A binder for this site on TusC, a sulfurtransferase complex subunit from Gammaproteobacteria, faced a problem of mixed chemistry. Acidic side chains, which are costly to take out of water, shared the surface with nonpolar prolines and leucines and with the polar backbone of beta strands. One set of nanobody loops had to suit them all.

The target sequence: MNKPLFIQHRAPYQGYGALETLDALLVAAAFGQNPSVLFQGDGVWQLLPSQEAQLMGRTSVVAQLVALPLYDVDDIYVYEESLTARGLDVAQLALPVTRLKREEMAAFIAQHTPIIRF

The starting nanobody: QVQLVESGGALVQPGGSLRLSCAASGRSISDFNMRWYRQAPGKEREWVAYIAWNGGTTLYEDSVKGRFTISRDDARNTVYLQMNSLKPEDTAVYYCAAVHVTYAGKETYWGQGTQVTVSS

A model of the two together, with the target as the first chain:
Amino acid sequence: MNKPLFIQHRAPYQGYGALETLDALLVAAAFGQNPSVLFQGDGVWQLLPSQEAQLMGRTSVVAQLVALPLYDVDDIYVYEESLTARGLDVAQLALPVTRLKREEMAAFIAQHTPIIRF
Amino acid sequence: QVQLVESGGALVQPGGSLRLSCAASGRSISDFNMRWYRQAPGKEREWVAYIAWNGGTTLYEDSVKGRFTISRDDARNTVYLQMNSLKPEDTAVYYCAAVHVTYAGKETYWGQGTQVTVSS
């Protein structure tokens, strides 16, 4: 069965990649594809409460992410190494996520098709 | 394996209140995201409320915001839905769902439902 994986790897306002990936994720969920989303690399910054969007008058990326359960998107993951490399702890994140360890990543990714990242 | 049993559904007049319970057994739900859904006759099941496993995030469908409150008591392995200011449009079978997410995937468990009827 096809289960899409959307990868958020860019900072929340580094171009439009975060918003484009989020839009695609929400479309997949609306069509019942039961997608997963993985935050890794600089994408983990998207999970913090952000004040920069408010100052810039833009829609908050994290505000949209906290709404994912409304679309029955529960498969929300973060790569643990990406957090530790940036000095972040899961307690600082705006929404609950499932942590993936380094040894779990290959098997996790292999469970998904297609893999989508912008 | 988790078994969920909803209770507390009843016939109430408009403006009334009910408290639904979702008792879990077989395993602790402390690592589970918990949800309430409802299904009215002839309609598709719709999401009502959500509470994250850490208890820190709650979300509500727009039509129930300010009237319904989801809560959890992990020590009693139970989730609640407090429903105030009930309206006839709230009439439905209410279902509890428990969602456990690991690197190996998502597991979802459903209760059998409890009937709520709001009628004068």

All structures and binding effects described here were predicted by computation, and none was measured in an experiment. Each round compared one mutation with the working design, the best variant up to that point. Residues are numbered sequentially along each chain, without an antibody numbering scheme.

## Round 1: L59->W

L59, in the binder's CDR2 loop, lay against the target's helical residues P69 and L70. With tryptophan in its place, the modelled interface deteriorated, so leucine stayed. The variant had no reliable binding pose, which left its contacts unknown, but the indole may have been too bulky for a spot that suited leucine.

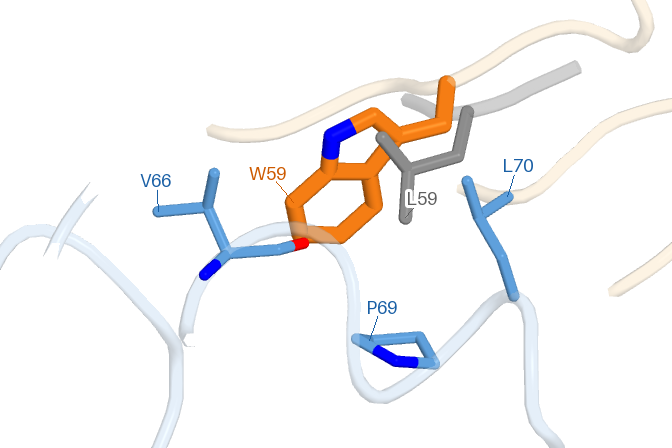
L59->W beside target V66, P69 and L70, with the old side chain in gray, the new one in orange and target residues in blue. Throughout, dashed lines are the polar contacts of just the one model drawn; some don't hold up in repeat predictions, and the text doesn't count them.

## Round 2: V101->P

Proline replaced V101 in CDR3, where the valine touched target D74 and Y77 and its backbone hydrogen-bonded to target T98. The calculation strongly disfavored the mutation, and it was dropped. No dependable complex emerged. Proline lacks a backbone NH and restricts the chain's shape, either of which could have disturbed the pairing with T98.

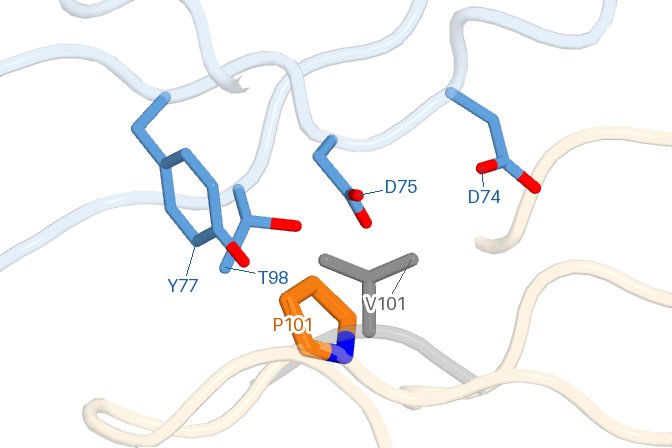
V101->P with target D74, D75, Y77 and T98.

## Round 3: T102->S

The neighboring CDR3 residue, T102, used its backbone to hydrogen-bond to target Y77. When it became serine, the modelled interface improved, and S102 entered the working design. The same backbone bond remained, so the contacts did not explain the gain. Losing threonine's methyl group perhaps let the loop settle more comfortably.

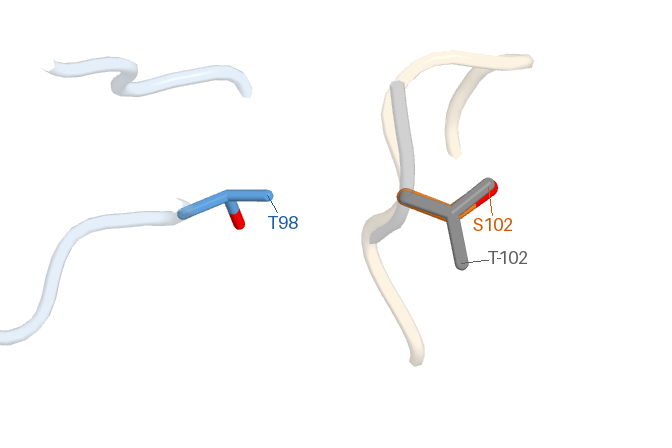
T102->S near target T98.

## Round 4: V99->Y

V99 of CDR3, which rested against target D74, was exchanged for tyrosine. The modelled interface deteriorated sharply, and valine was kept. The nanobody could no longer be placed with confidence. A large aromatic ring probably crowded the space around D74, where several binder side chains converged.

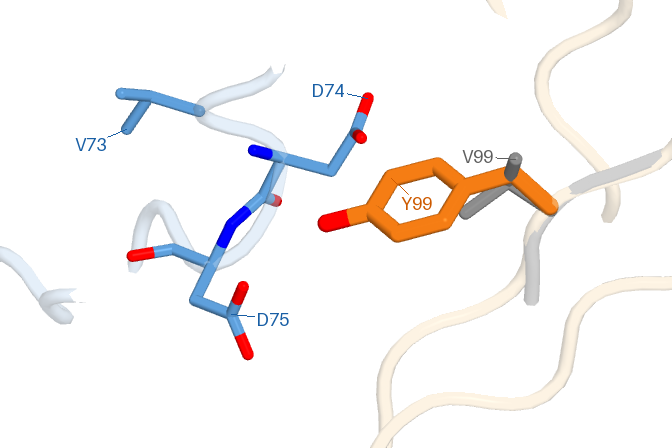
V99->Y laid onto the earlier design's pose, with target V73, D74 and D75.

## Round 5: R35->A

R35 in CDR1 formed salt bridges with target D72 and D74 and a hydrogen bond to the backbone of target P69. Cutting it back to alanine was heavily disfavored by the calculation, so arginine remained. There was no trustworthy pose to inspect. A methyl group offers neither charge nor hydrogen bond donors, and the aspartates presumably lost a partner that offset the cost of burying them.

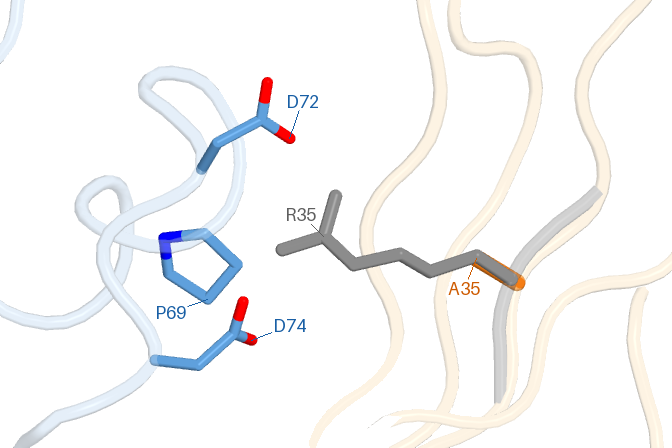
R35->A superimposed on the earlier design's pose, with target P69, D72 and D74.

## Round 6: G105->L

G105 in CDR3 only grazed target Y77. With leucine there, the modelled interface deteriorated badly, and the working design kept glycine. The prediction gave no clear arrangement of the two proteins. Glycine fits tight spaces and adopts backbone angles that other residues resist, so it may have mattered for the loop's shape despite making so little contact.

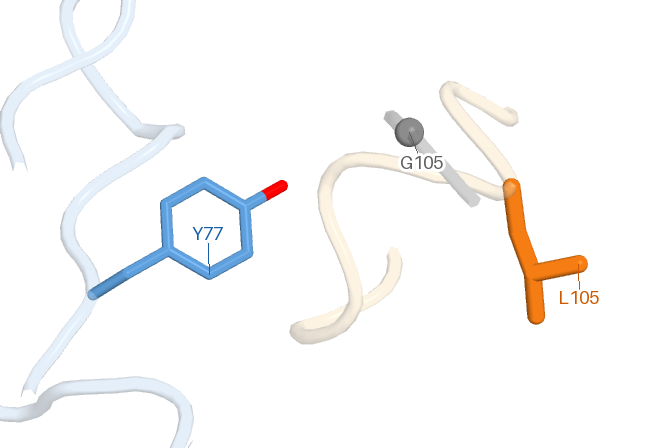
G105->L laid onto the earlier design's pose, next to target Y77.

## Round 7: K106->H

Histidine was tried in place of CDR3's K106, which leaned on target D74 and formed salt bridges with D74 and D75. The calculation disfavored the swap, and it was set aside. H106 touched D75 and hydrogen-bonded to it, but the salt bridges were gone. Being shorter and mostly uncharged at neutral pH, histidine was probably a poorer match for this acidic patch.

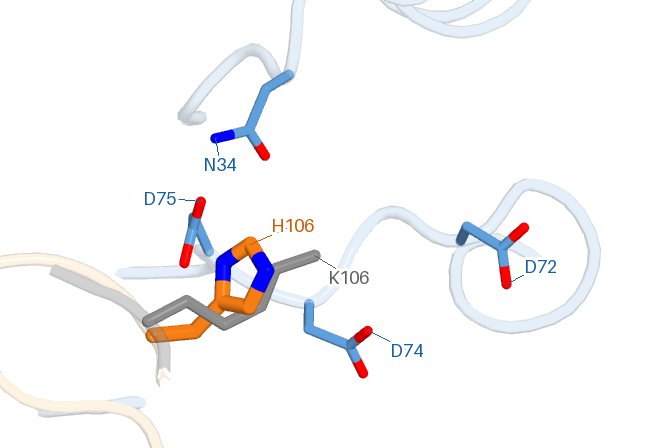
K106->H among target N34, D72, D74 and D75.

## Round 8: A52->P

A52 in CDR2 sat against P96, in a loop of the target. Changing the alanine to proline was favored by the calculation, and P52 joined S102 in the working design. It kept the P96 contact, and binder N54 now reached P96 as well. The proline ring may have held CDR2 in a shape that brought more of the loop against the target.

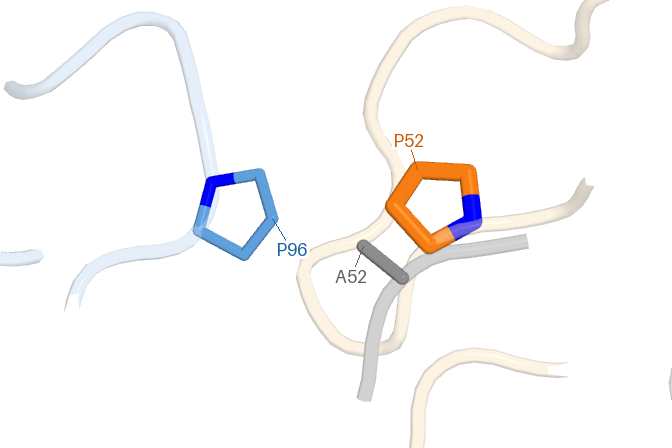
A52->P beside target P96.

## Round 9: K106->A

Alanine was next at binder K106, which in the current working design lay against target D74 and formed a salt bridge with it. The modelled interface deteriorated, so lysine stayed. A106 made only a backbone hydrogen bond to target D75. Together with the histidine result, this suggested that a hydrogen bond could not stand in for a long, positively charged side chain.

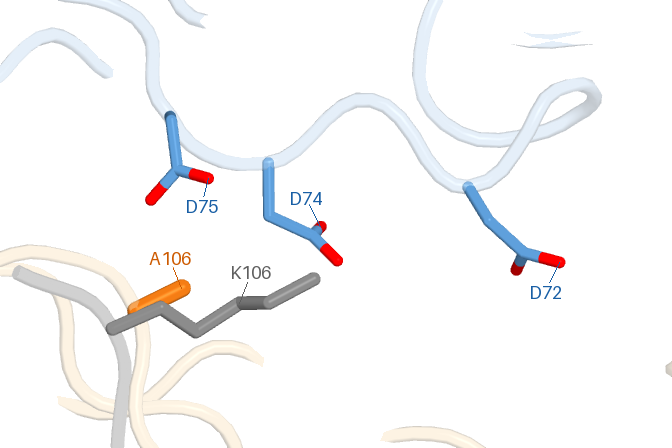
K106->A with target D72, D74 and D75.

## Round 10: V101->S

Binder V101, still touching target D74 and Y77 and bonded through its backbone to T98, was changed to serine. This was strongly disfavored by the calculation and was not carried forward.

S101 kept the T98 bond and added hydrogen bonds to target D75 and the backbone of D74, but valine's close fit against D74 and Y77 disappeared. Binder K106 shifted its side-chain packing from D74 to D75, and the backbone of binder Y103 bonded to target Q111. The new polar contacts apparently could not repay the lost nonpolar fit, since a hydroxyl already has good partners in water. Given the proline result too, this position seemed to need both a compact hydrophobic side chain and an ordinary backbone.

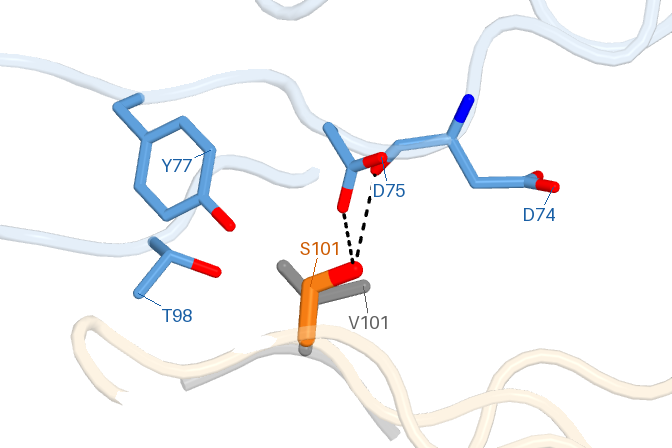
V101->S with target D74, D75, Y77 and T98.

## Round 11: Y103->P

Y103 of CDR3, in contact with E104 on a target helix, was replaced by proline. The modelled interface improved, and the working design took on P103. It retained the E104 contact, added one with target L100 and made a backbone hydrogen bond to target Q111. Tyrosine had shown that bond in some models but not others, so proline may have steadied a useful loop shape while supplying nonpolar surface for L100.

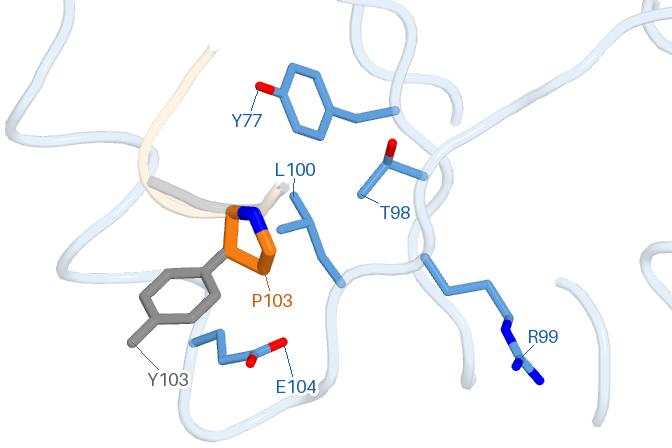
Y103->P with target Y77, T98, R99, L100 and E104.

## Round 12: A104->N

A104 in CDR3 made only glancing contact with target Q111. Asparagine left the modelled interface essentially unchanged, and alanine was retained. N104 was just as loosely engaged with Q111, suggesting that its amide found no useful partner.

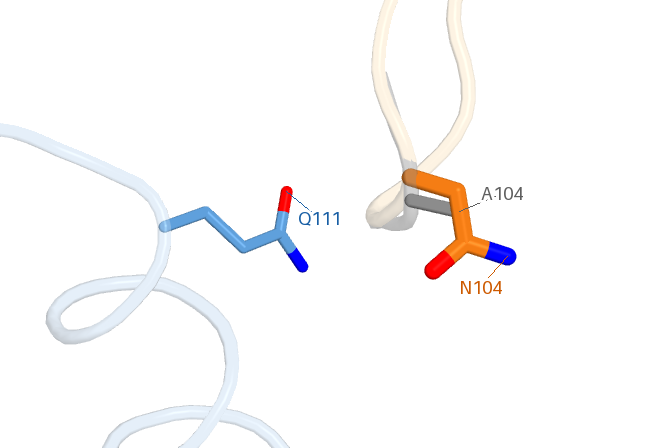
A104->N near target Q111.

## Round 13: Y50->M

Methionine replaced Y50, a CDR2 residue that pressed against target P69. The calculation disfavored it, leaving tyrosine in place. M50 still touched P69, but binder R35 lost both its close contact with that proline and its hydrogen bond to the proline's backbone. The rigid aromatic ring may have helped position the arginine in a way that a flexible chain could not.

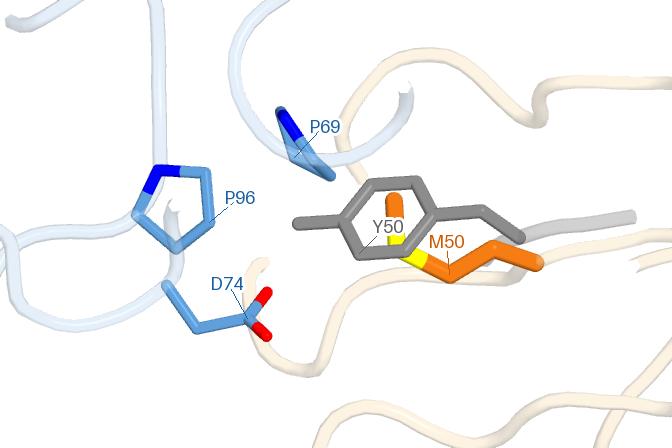
Y50->M with target P69, D74 and P96.

## Round 14: S28->T

S28 in CDR1 had no consistent contact with the target. Threonine there was neither favored nor disfavored by the calculation, and serine stayed. T28 also made no lasting contact, so its extra methyl group probably had little to act on.

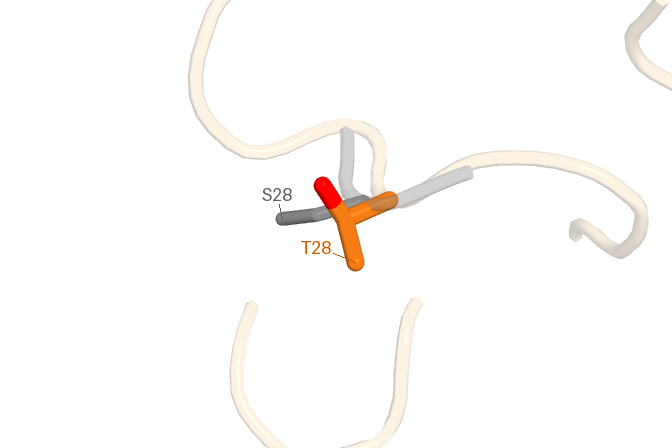
S28->T, with no target residue close enough to be drawn.

## Round 15: P52->I

Binder P52, seated against target P96, was changed to isoleucine. The modelled interface deteriorated steeply, and proline was kept. I52 still met P96, but binder N54 no longer did. That loss alone seemed insufficient to explain so large a drop, because the alanine version had lacked the same contact. Isoleucine's branched bulk may also have pushed on a loop better served by a compact residue.

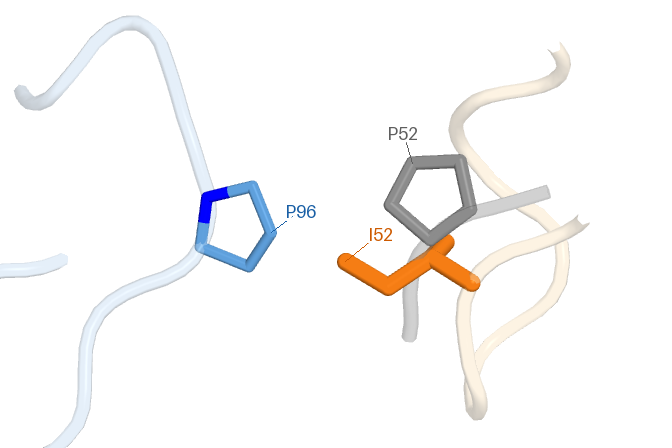
P52->I beside target P96.

## Round 16: Y50->L

Leucine was tried at binder Y50, whose ring lay against target P69. The mutation was disfavored by the calculation and discarded. L50 maintained contact with P69, while binder R35 no longer nestled against that proline. Both aliphatic replacements had thus disturbed the arginine, supporting the idea that tyrosine helped hold it in place.

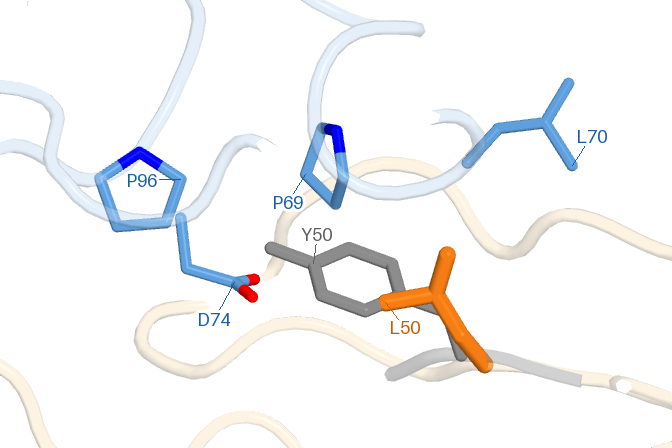
Y50->L with target P69, L70, D74 and P96.

## Round 17: A104->Q

Binder A104, at the fringe of target Q111, was changed to glutamine. The modelled interface held about level, and the working design kept alanine. Despite its longer reach, Q104 only brushed Q111, as asparagine had, so this side chain likely contributed little to the interface.

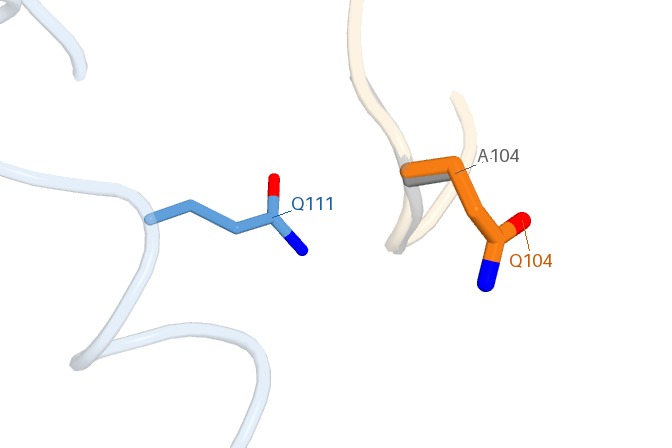
A104->Q near target Q111.

## The resulting design

The best design of the series carried T102->S, A52->P and Y103->P. The calculation favored it over the starting nanobody by a wide margin, and its interface was predicted with confidence.

Its sequence: QVQLVESGGALVQPGGSLRLSCAASGRSISDFNMRWYRQAPGKEREWVAYIPWNGGTTLYEDSVKGRFTISRDDARNTVYLQMNSLKPEDTAVYYCAAVHVSPAGKETYWGQGTQVTVSS

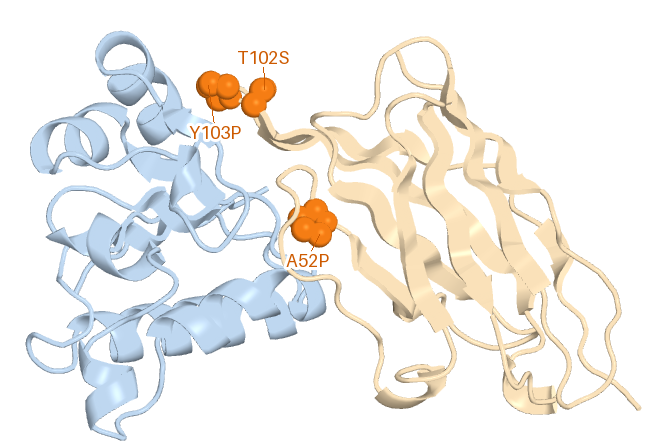
The whole final complex, with the target in pale blue, the binder in pale orange and the side chains that differ from the start as orange spheres.

## What this target wants from a binder

At the target's acidic D72 and D74, the predictions favored long, positively charged side chains: R35 above all, along with K106. Compact valines at binder positions 99 and 101 filled in around D74. Against the target's P69 and L70, the preferred residues were an aromatic Y50 and a modestly sized L59. Binder Y37 hydrogen-bonded to target D72, while binder W47 and W53 covered target L70 and P96 respectively, though these positions were never varied.

Loop shape appeared to matter as well. The backbones of binder residues 101, 102 and 103 bonded to target T98, Y77 and Q111, and the predictions favored valine, serine and proline along that stretch, with glycine at 105. In CDR2 they favored proline at 52, which met target P96 alongside binder N54. Binder positions 28 and 104 were indifferent to the mutations tried.

The changes to avoid, according to the predictions, were added bulk at binder positions 52, 59, 99 and 105, loss of positive charge at 35 or 106, an aliphatic residue at 50, and serine or proline at 101.